# Substitutions in a nanobody against a Kribbella RimI-like enzyme

The surface this nanobody covers on the ribosomal protein S18 acetylase RimI-like enzyme from Kribbella is largely helical, combining aromatic and aliphatic side chains with a few charged ones. All structures and outcomes described here are a model's predictions, plausible but untested.

Target sequence: MNVREATEADVDTAVDTLTQALVDYPMTRACLDPDGYVERLTQYHRLFLTGIGLPHGGVWVTDDVSAVAIWFPPGLPADVFARHSAAFEELTGSRTALTAEYAKAIALFHPRDPFWLLALAAVHPDRQRQGLGRAVIAPGLATADAAHSPAFVETQDPANVGFYESLGFTVIAELELPHRGPMHYAMYRAADQAGL

Starting nanobody: EVQLVESGGGLVQPGGSLTLSCAASGFTLSNYVMAWYRQAPGKKRELVAGITDGGSTFYMDSVKGRFTISRDNAKNSVYLQMNSLRAEDTAVYYCARYDVFPGLPFIAFPSWGQGTLVTVSS

The predicted pose of the binder on its target:
Amino acid sequence: MNVREATEADVDTAVDTLTQALVDYPMTRACLDPDGYVERLTQYHRLFLTGIGLPHGGVWVTDDVSAVAIWFPPGLPADVFARHSAAFEELTGSRTALTAEYAKAIALFHPRDPFWLLALAAVHPDRQRQGLGRAVIAPGLATADAAHSPAFVETQDPANVGFYESLGFTVIAELELPHRGPMHYAMYRAADQAGL
Amino acid sequence: EVQLVESGGGLVQPGGSLTLSCAASGFTLSNYVMAWYRQAPGKKRELVAGITDGGSTFYMDSVKGRFTISRDNAKNSVYLQMNSLRAEDTAVYYCARYDVFPGLPFIAFPSWGQGTLVTVSS
Repeated sequence: MNVREATEADVDTAVDTLTQALVDYPMTRACLDPDGYVERLTQYHRLFLTGIGLPHGGVWVTDDVSAVAIWFPPGLPADVFARHSAAFEELTGSRTALTAEYAKAIALFHPRDPFWLLALAAVHPDRQRQGLGRAVIAPGLATADAAHSPAFVETQDPANVGFYESLGFTVIAELELPHRGPMHYAMYRAADQAGL
Repeated sequence: EVQLVESGGGLVQPGGSLTLSCAASGFTLSNYVMAWYRQAPGKKRELVAGITDGGSTFYMDSVKGRFTISRDNAKNSVYLQMNSLRAEDTAVYYCARYDVFPGLPFIAFPSWGQGTLVTVSS
């Protein structure tokens, strides 16, 4: 299975892959309005992919789009994200105040120096445990290494920590999110990890 | 126009104390997560201490028990009280304001001040 950059033709399948893989993800369950949750999650991934990922990031997929990784380069201006704020807040709905508290709690643990952000990654549930996650993430890691840049990822599923550690990330912060929320892990990969 | 102006840096002997101030203008400080960062010569900028809009605080391990971050919302200011200073605390100290996006909680943008130099040396 080859990994390639995504195009607009991949959007519908990529949104389905992300949505099926992340339907029970602790952060999305906490942050999206539970009324019509699956529809909101689908729209969230579509807005994220079409509004931000494809125009401004590096989006990688397997040929069948059963794995998706979305990377953001260092230095994207705030307006890239801010222009979509109202649309994302419509999807969080009744959870917008809670999501704001989560955002504030984790903001202090974002690295200060420029980094490549692994913003989303998922493998379709029917294709998991076949090495596709590592494969689809690898091009962004290679890009970061070529630029002598660190990489950063966050997860709220402790099962993902070992996987990201195998890619050279280390936990730099962990905390329980407010109001008995999920655990949060901030993970950092130092520059020049390639070829270890 | 958002501005953060740090002050209170200077030369101090090991074991001494300094209070850094960050005066904010162009926004209401009480609505924001605020932080102090530092950058030593040849090093990357690192988080020293943070304070949420609700008053919860965070400290890096090497400064816990020696440094205290506080806010005075009436004066639109954040402070860093630094006690028991060590040579390793020598750095430019920066005040930061964090902008966050509720629908994108993994995305945060700091706005920075100009910095104030702290030199700890005998």

Numbering runs sequentially along each chain, without an antibody scheme. Each trial makes substitutions in the template, meaning the best nanobody so far.

## Ile107Phe

In the binder's CDR3, Ile107 rests against target Phe72 and Phe81. What happens with phenylalanine here?

Prediction: The calculation disfavors it. The ring additionally reaches target Phe48 and Leu117, but binder Phe109 loses target Pro77, suggesting that the extra bulk shifts the neighboring loop.

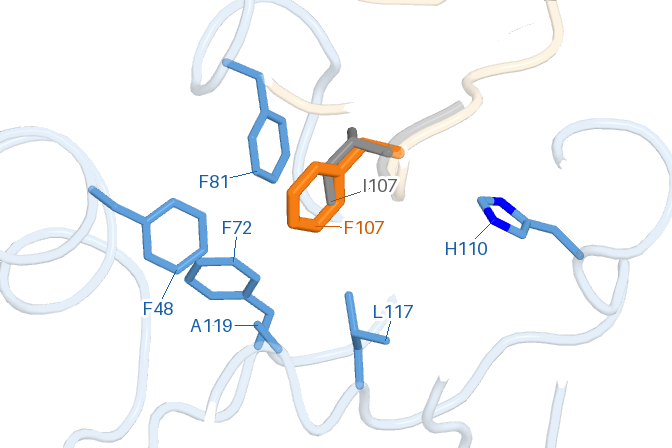
Ile107Phe is shown with the old side chain in gray, the new in orange, and target residues including Phe72 and Phe81 in blue. These views use one predicted model apiece and draw its polar contacts as dashes; the text follows the consensus of the predictions, so the two can differ.

## Pro105Ser/Ile107Phe

CDR3 Pro105 touches target Met27 and Ala103. What if it becomes serine while Ile107, beside target Phe72 and Phe81, becomes phenylalanine?

Prediction: The pair is predicted to bind far worse, and the model cannot place it reliably. Ile107Phe alone costs less, so serine appears to add damage, perhaps by removing proline's restraint on the loop.

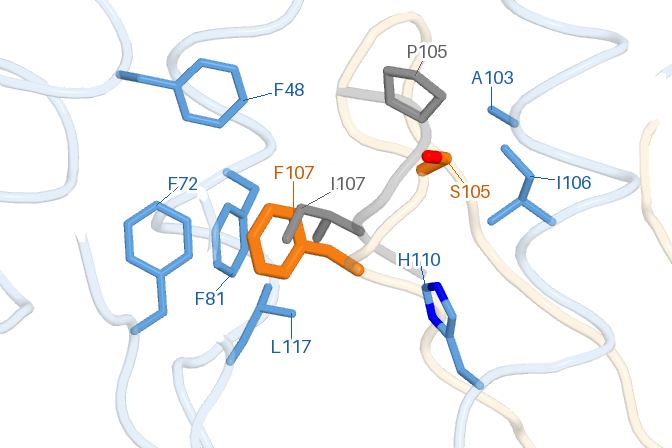
Pro105Ser/Ile107Phe is shown with target Phe72, Phe81 and Ala103.

## Gly103Leu/Leu104Phe

In CDR3, the Gly103 backbone hydrogen-bonds to target Tyr44, and Leu104 contacts target Phe48, Ile52, Phe81 and Phe88. How do leucine and phenylalanine, respectively, fare?

Prediction: Predicted affinity falls. Leu103 takes over target Phe81 and Phe88, while Phe104 moves to target Met27, Thr28, Cys31 and Tyr44. Fitting both larger side chains may force a less favorable loop arrangement.

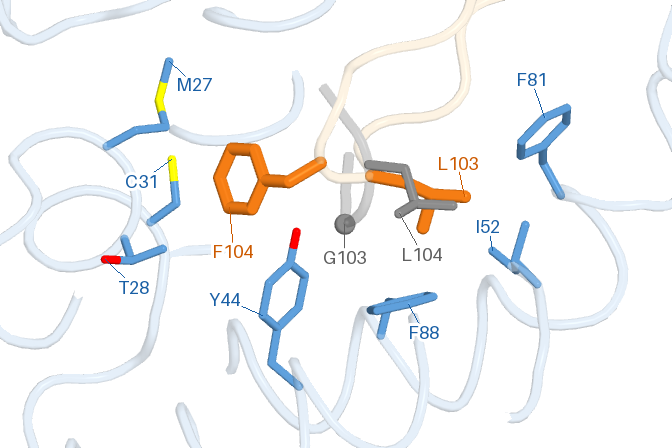
Gly103Leu/Leu104Phe is shown with target Met27, Tyr44, Phe81 and Phe88.

## Phe101Tyr/Gly103Leu

CDR3 Phe101 lies against target Phe81 and Ala82, and Gly103 bonds to target Tyr44. What do tyrosine at 101 and leucine at 103 do?

Prediction: Together they are predicted to be damaging. Tyr101 trades target Phe81 for Ala78, and Leu103 meets target Phe88 without keeping the backbone bond. Either loss could contribute.

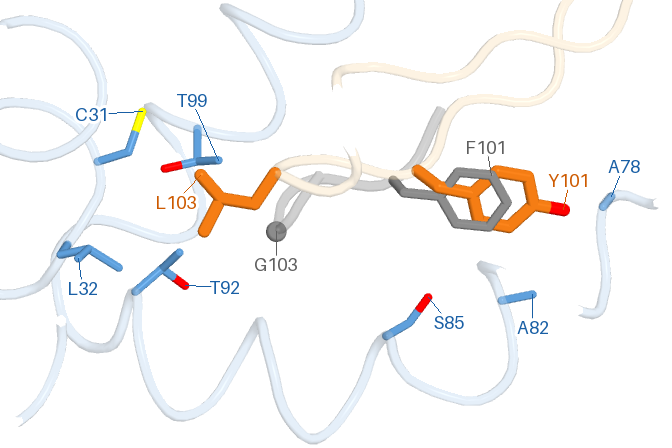
Phe101Tyr/Gly103Leu is shown with target Ala78, Ala82 and Ser85.

## Phe101Trp

What if binder Phe101, on target Phe81 and Ala82, grows into tryptophan?

Prediction: Predicted affinity falls sharply. Trp101 keeps only target Ala82, and binder Gly103 loses its bond to target Tyr44. The double ring probably fits this helix poorly and displaces the loop.

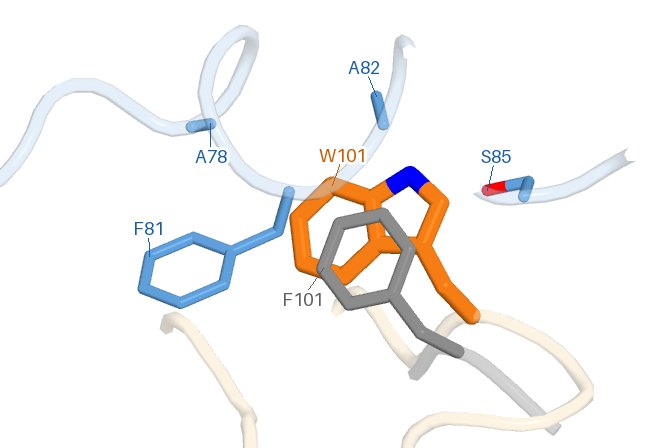
Phe101Trp is shown with target Phe81 and Ala82.

## Pro102Lys/Phe109Glu

CDR3 Pro102 touches target Thr99 and Ala100, while binder Phe109 covers target Pro77, Ala78 and Phe81. What follows when they become lysine and glutamate?

Prediction: This variant is predicted to bind worse. Lys102 reaches target Glu89 and Thr96, but Glu109 finds no lasting partner. A carboxylate likely suits that nonpolar patch poorly, though neither substitution is tested alone.

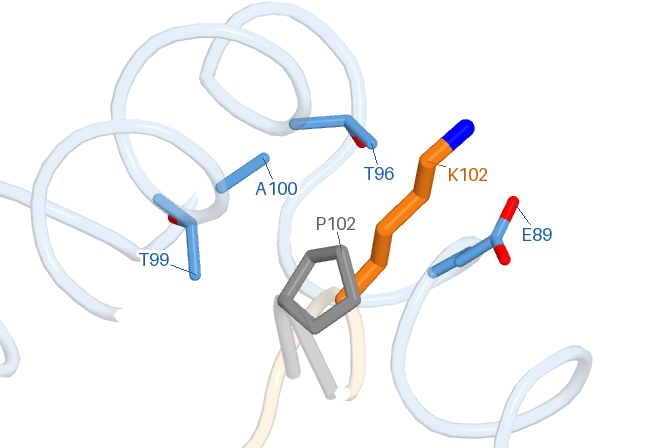
Pro102Lys is shown with target Glu89, Thr96 and Thr99.

## Asn31Asp/Ile107Gly

CDR1 Asn31 only grazes target Lys104, whereas CDR3 Ile107 sits against target Phe72 and Phe81. How do aspartate and glycine compare?

Prediction: The calculation strongly disfavors them. Asp31 remains peripheral, Gly107 loses both aromatic partners, and nearby CDR3 contacts disappear. Lost packing and a looser backbone are plausible causes, although aspartate may contribute.

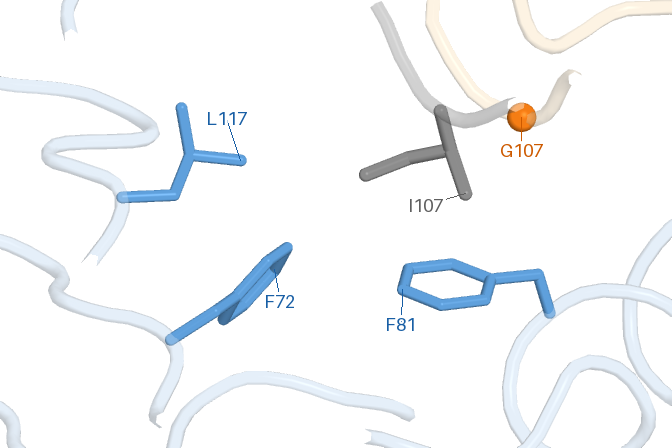
Ile107Gly is shown with target Phe72, Phe81 and Leu117.

## Asp53Gly

CDR2 Asp53 forms a salt bridge with target Lys104. What is the effect of glycine?

Prediction: It is predicted to be severely damaging, and no dependable bound arrangement emerges. Glycine cannot pair with the lysine's charge, so the salt bridge may be an anchor.

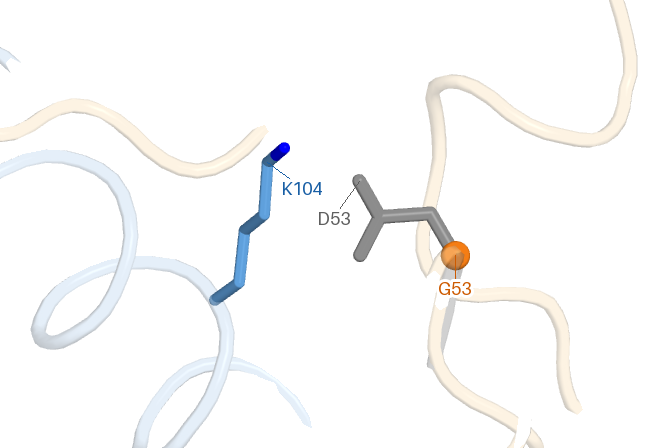
Asp53Gly is overlaid on the template's pose beside target Lys104.

## Ala35Met/Leu104Val

CDR1 Ala35 brushes target Leu108, and CDR3 Leu104 nestles among target Phe48, Ile52, Phe81 and Phe88. What if they become methionine and valine?

Prediction: Predicted affinity falls steeply, leaving the binder's placement uncertain. Methionine might crowd the interface, or the shorter valine might fall short of the hydrophobic cluster.

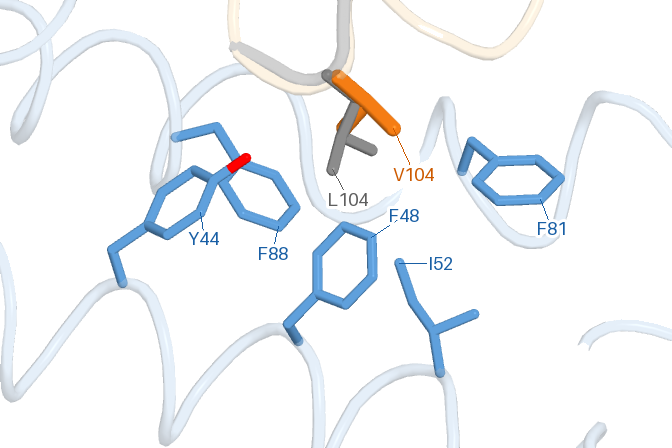
Leu104Val is shown with target Phe48, Ile52, Phe81 and Phe88.

## Ile107Leu

Binder Ile107 contacts target Phe72 and Phe81. How does its isomer leucine fare?

Prediction: Leucine is predicted to bind worse. It retains only target Phe81, and binder Phe109 loses target Pro77. Side-chain shape seems to matter here as well as hydrophobicity.

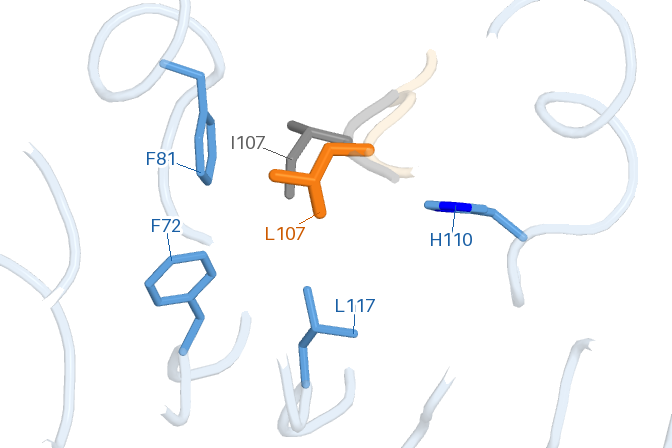
Ile107Leu is shown with target Phe72 and Phe81.

## Phe101Pro/Phe109Ile

Binder Phe101 meets target Phe81 and Ala82, and binder Phe109 meets target Pro77, Ala78 and Phe81. What if proline and isoleucine replace these rings?

Prediction: The pair is heavily disfavored by the calculation, so the starting design remains the template. There is no trustworthy complex to inspect, but lost aromatic packing or proline's backbone constraint could be responsible.

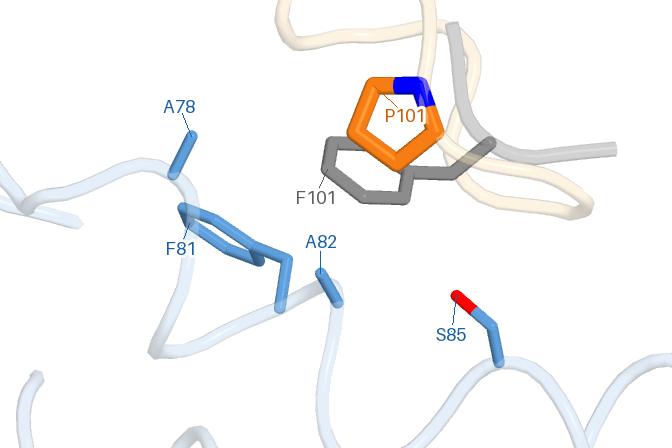
Phe101Pro is shown with target Ala78, Phe81 and Ala82.

## Phe58Tyr/Ile107Phe

CDR2 Phe58 leans on target Phe109, and CDR3 Ile107 on target Phe72 and Phe81. What comes of tyrosine at 58 with phenylalanine at 107?

Prediction: Predicted affinity rises, and both substitutions enter the template. Tyr58 keeps its partner, while Phe107 adds target Phe48 and Leu117. Because Ile107Phe alone is disfavored, tyrosine appears to make the difference in this pairing. The contacts do not explain how its hydroxyl helps.

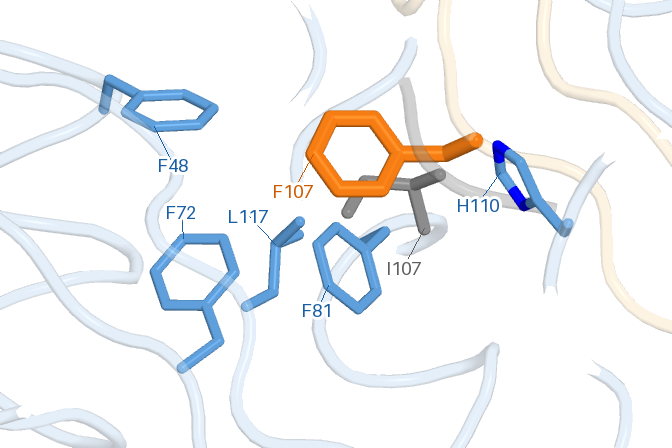
Ile107Phe is shown with target Phe48, Phe72, Phe81 and Leu117.

## Tyr98Leu

At the base of CDR3, Tyr98 touches target Ala107 and Leu108. What does leucine do here?

Prediction: It is predicted to be advantageous and is carried forward. Leu98 keeps both partners. In the binder's framework, Tyr37 gains hydrogen bonds to target Arg112 and the target Leu108 backbone, and Leu47 reaches target Phe109. The smaller side chain may let the framework settle closer.

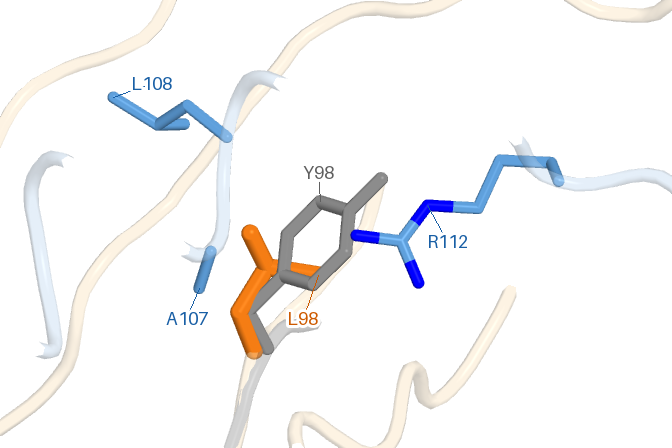
Tyr98Leu is shown with target Ala107, Leu108 and Arg112.

## Gly103Leu/Phe106Tyr

CDR3 Gly103 and Phe106 make backbone hydrogen bonds to target Tyr44 and His110, respectively. What if they become leucine and tyrosine?

Prediction: The calculation favors the pair, which joins the template. Packing replaces those bonds: Leu103 meets target Phe88, and Tyr106 meets target Met27, Thr99, Ala103 and Ile106. Fuller coverage of these mostly nonpolar helical residues may explain the gain. Neither substitution is isolated, and Gly103Leu also occurs in two disfavored pairs, so its value may depend on context.

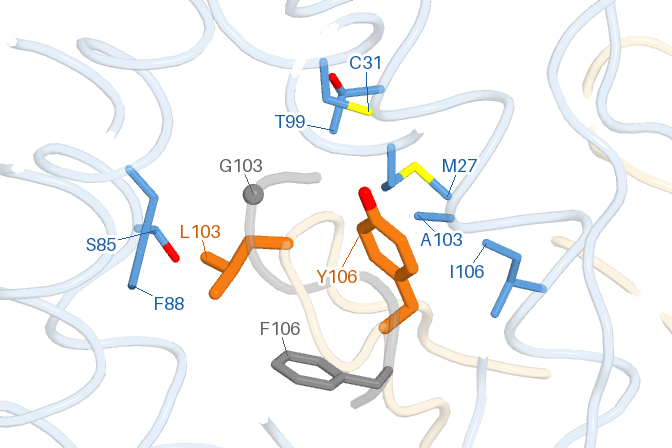
Gly103Leu/Phe106Tyr is shown with target Met27, Phe88, Thr99 and Ile106.

## Asp53Tyr

Binder Asp53 still pairs with target Lys104. How does tyrosine fare in its place?

Prediction: The variant is predicted to bind far worse, with no reliable placement. Since both a tiny and a large neutral replacement do badly, the negative charge probably matters.

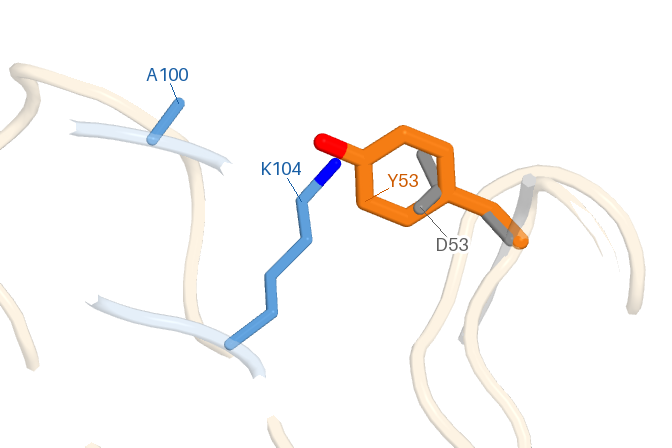
Asp53Tyr is overlaid on the template's pose beside target Lys104.

## Tyr59Phe/Pro102Met

CDR2 Tyr59 skims target Phe109, and CDR3 Pro102 now only brushes target Thr99 and Ala103. What follows from phenylalanine and methionine?

Prediction: The pair is predicted to be tolerated, with essentially no change, and the template stays as it is. Phe59 remains marginal, while Met102 reaches target Glu89, Thr96, Thr99 and Ala100. Binder Met60 loses target Phe109, which may offset the added packing.

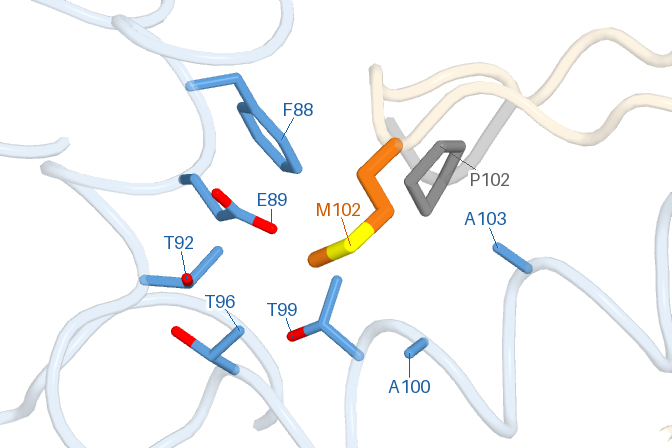
Pro102Met is shown with target Glu89, Thr96, Thr99 and Ala100.

## What does this target want from a binder?

The best design carries Phe58Tyr/Tyr98Leu/Gly103Leu/Phe106Tyr/Ile107Phe. It is predicted to bind far better than the start, with a confidently modelled interface.

Final nanobody: EVQLVESGGGLVQPGGSLTLSCAASGFTLSNYVMAWYRQAPGKKRELVAGITDGGSTYYMDSVKGRFTISRDNAKNSVYLQMNSLRAEDTAVYYCARLDVFPLLPYFAFPSWGQGTLVTVSS

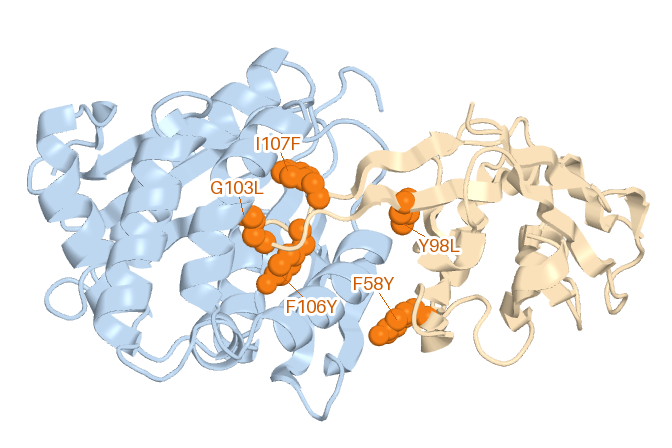
The final complex shows the target in pale blue and the binder in pale orange, with substituted side chains as orange spheres.

The predictions favor a hydrophobic CDR3 supported by a charge pair, binder Asp53 against target Lys104. In the preferred loop, Phe101, Phe107 and Phe109 cover the target's surface around Phe72, Ala78, Phe81 and Ala82. Binder Leu103 and Tyr106, favored as a pair, reach target Phe88 and Met27, with binder Leu104 and Pro105 retained between them. Near target Leu108 and Phe109, the calculation prefers leucine at binder position 98 and, alongside Phe107, tyrosine at 58.

The predictions argue against removing the binder's charge at 53, enlarging 101 to tryptophan or putting serine at 105. They also disfavor leucine or phenylalanine at 107 as a lone substitution, and pairs that shrink 104 or 107 or remove the ring at 109. Extra contacts at one position do not ensure higher predicted affinity, so each substitution is best judged together with its neighbors.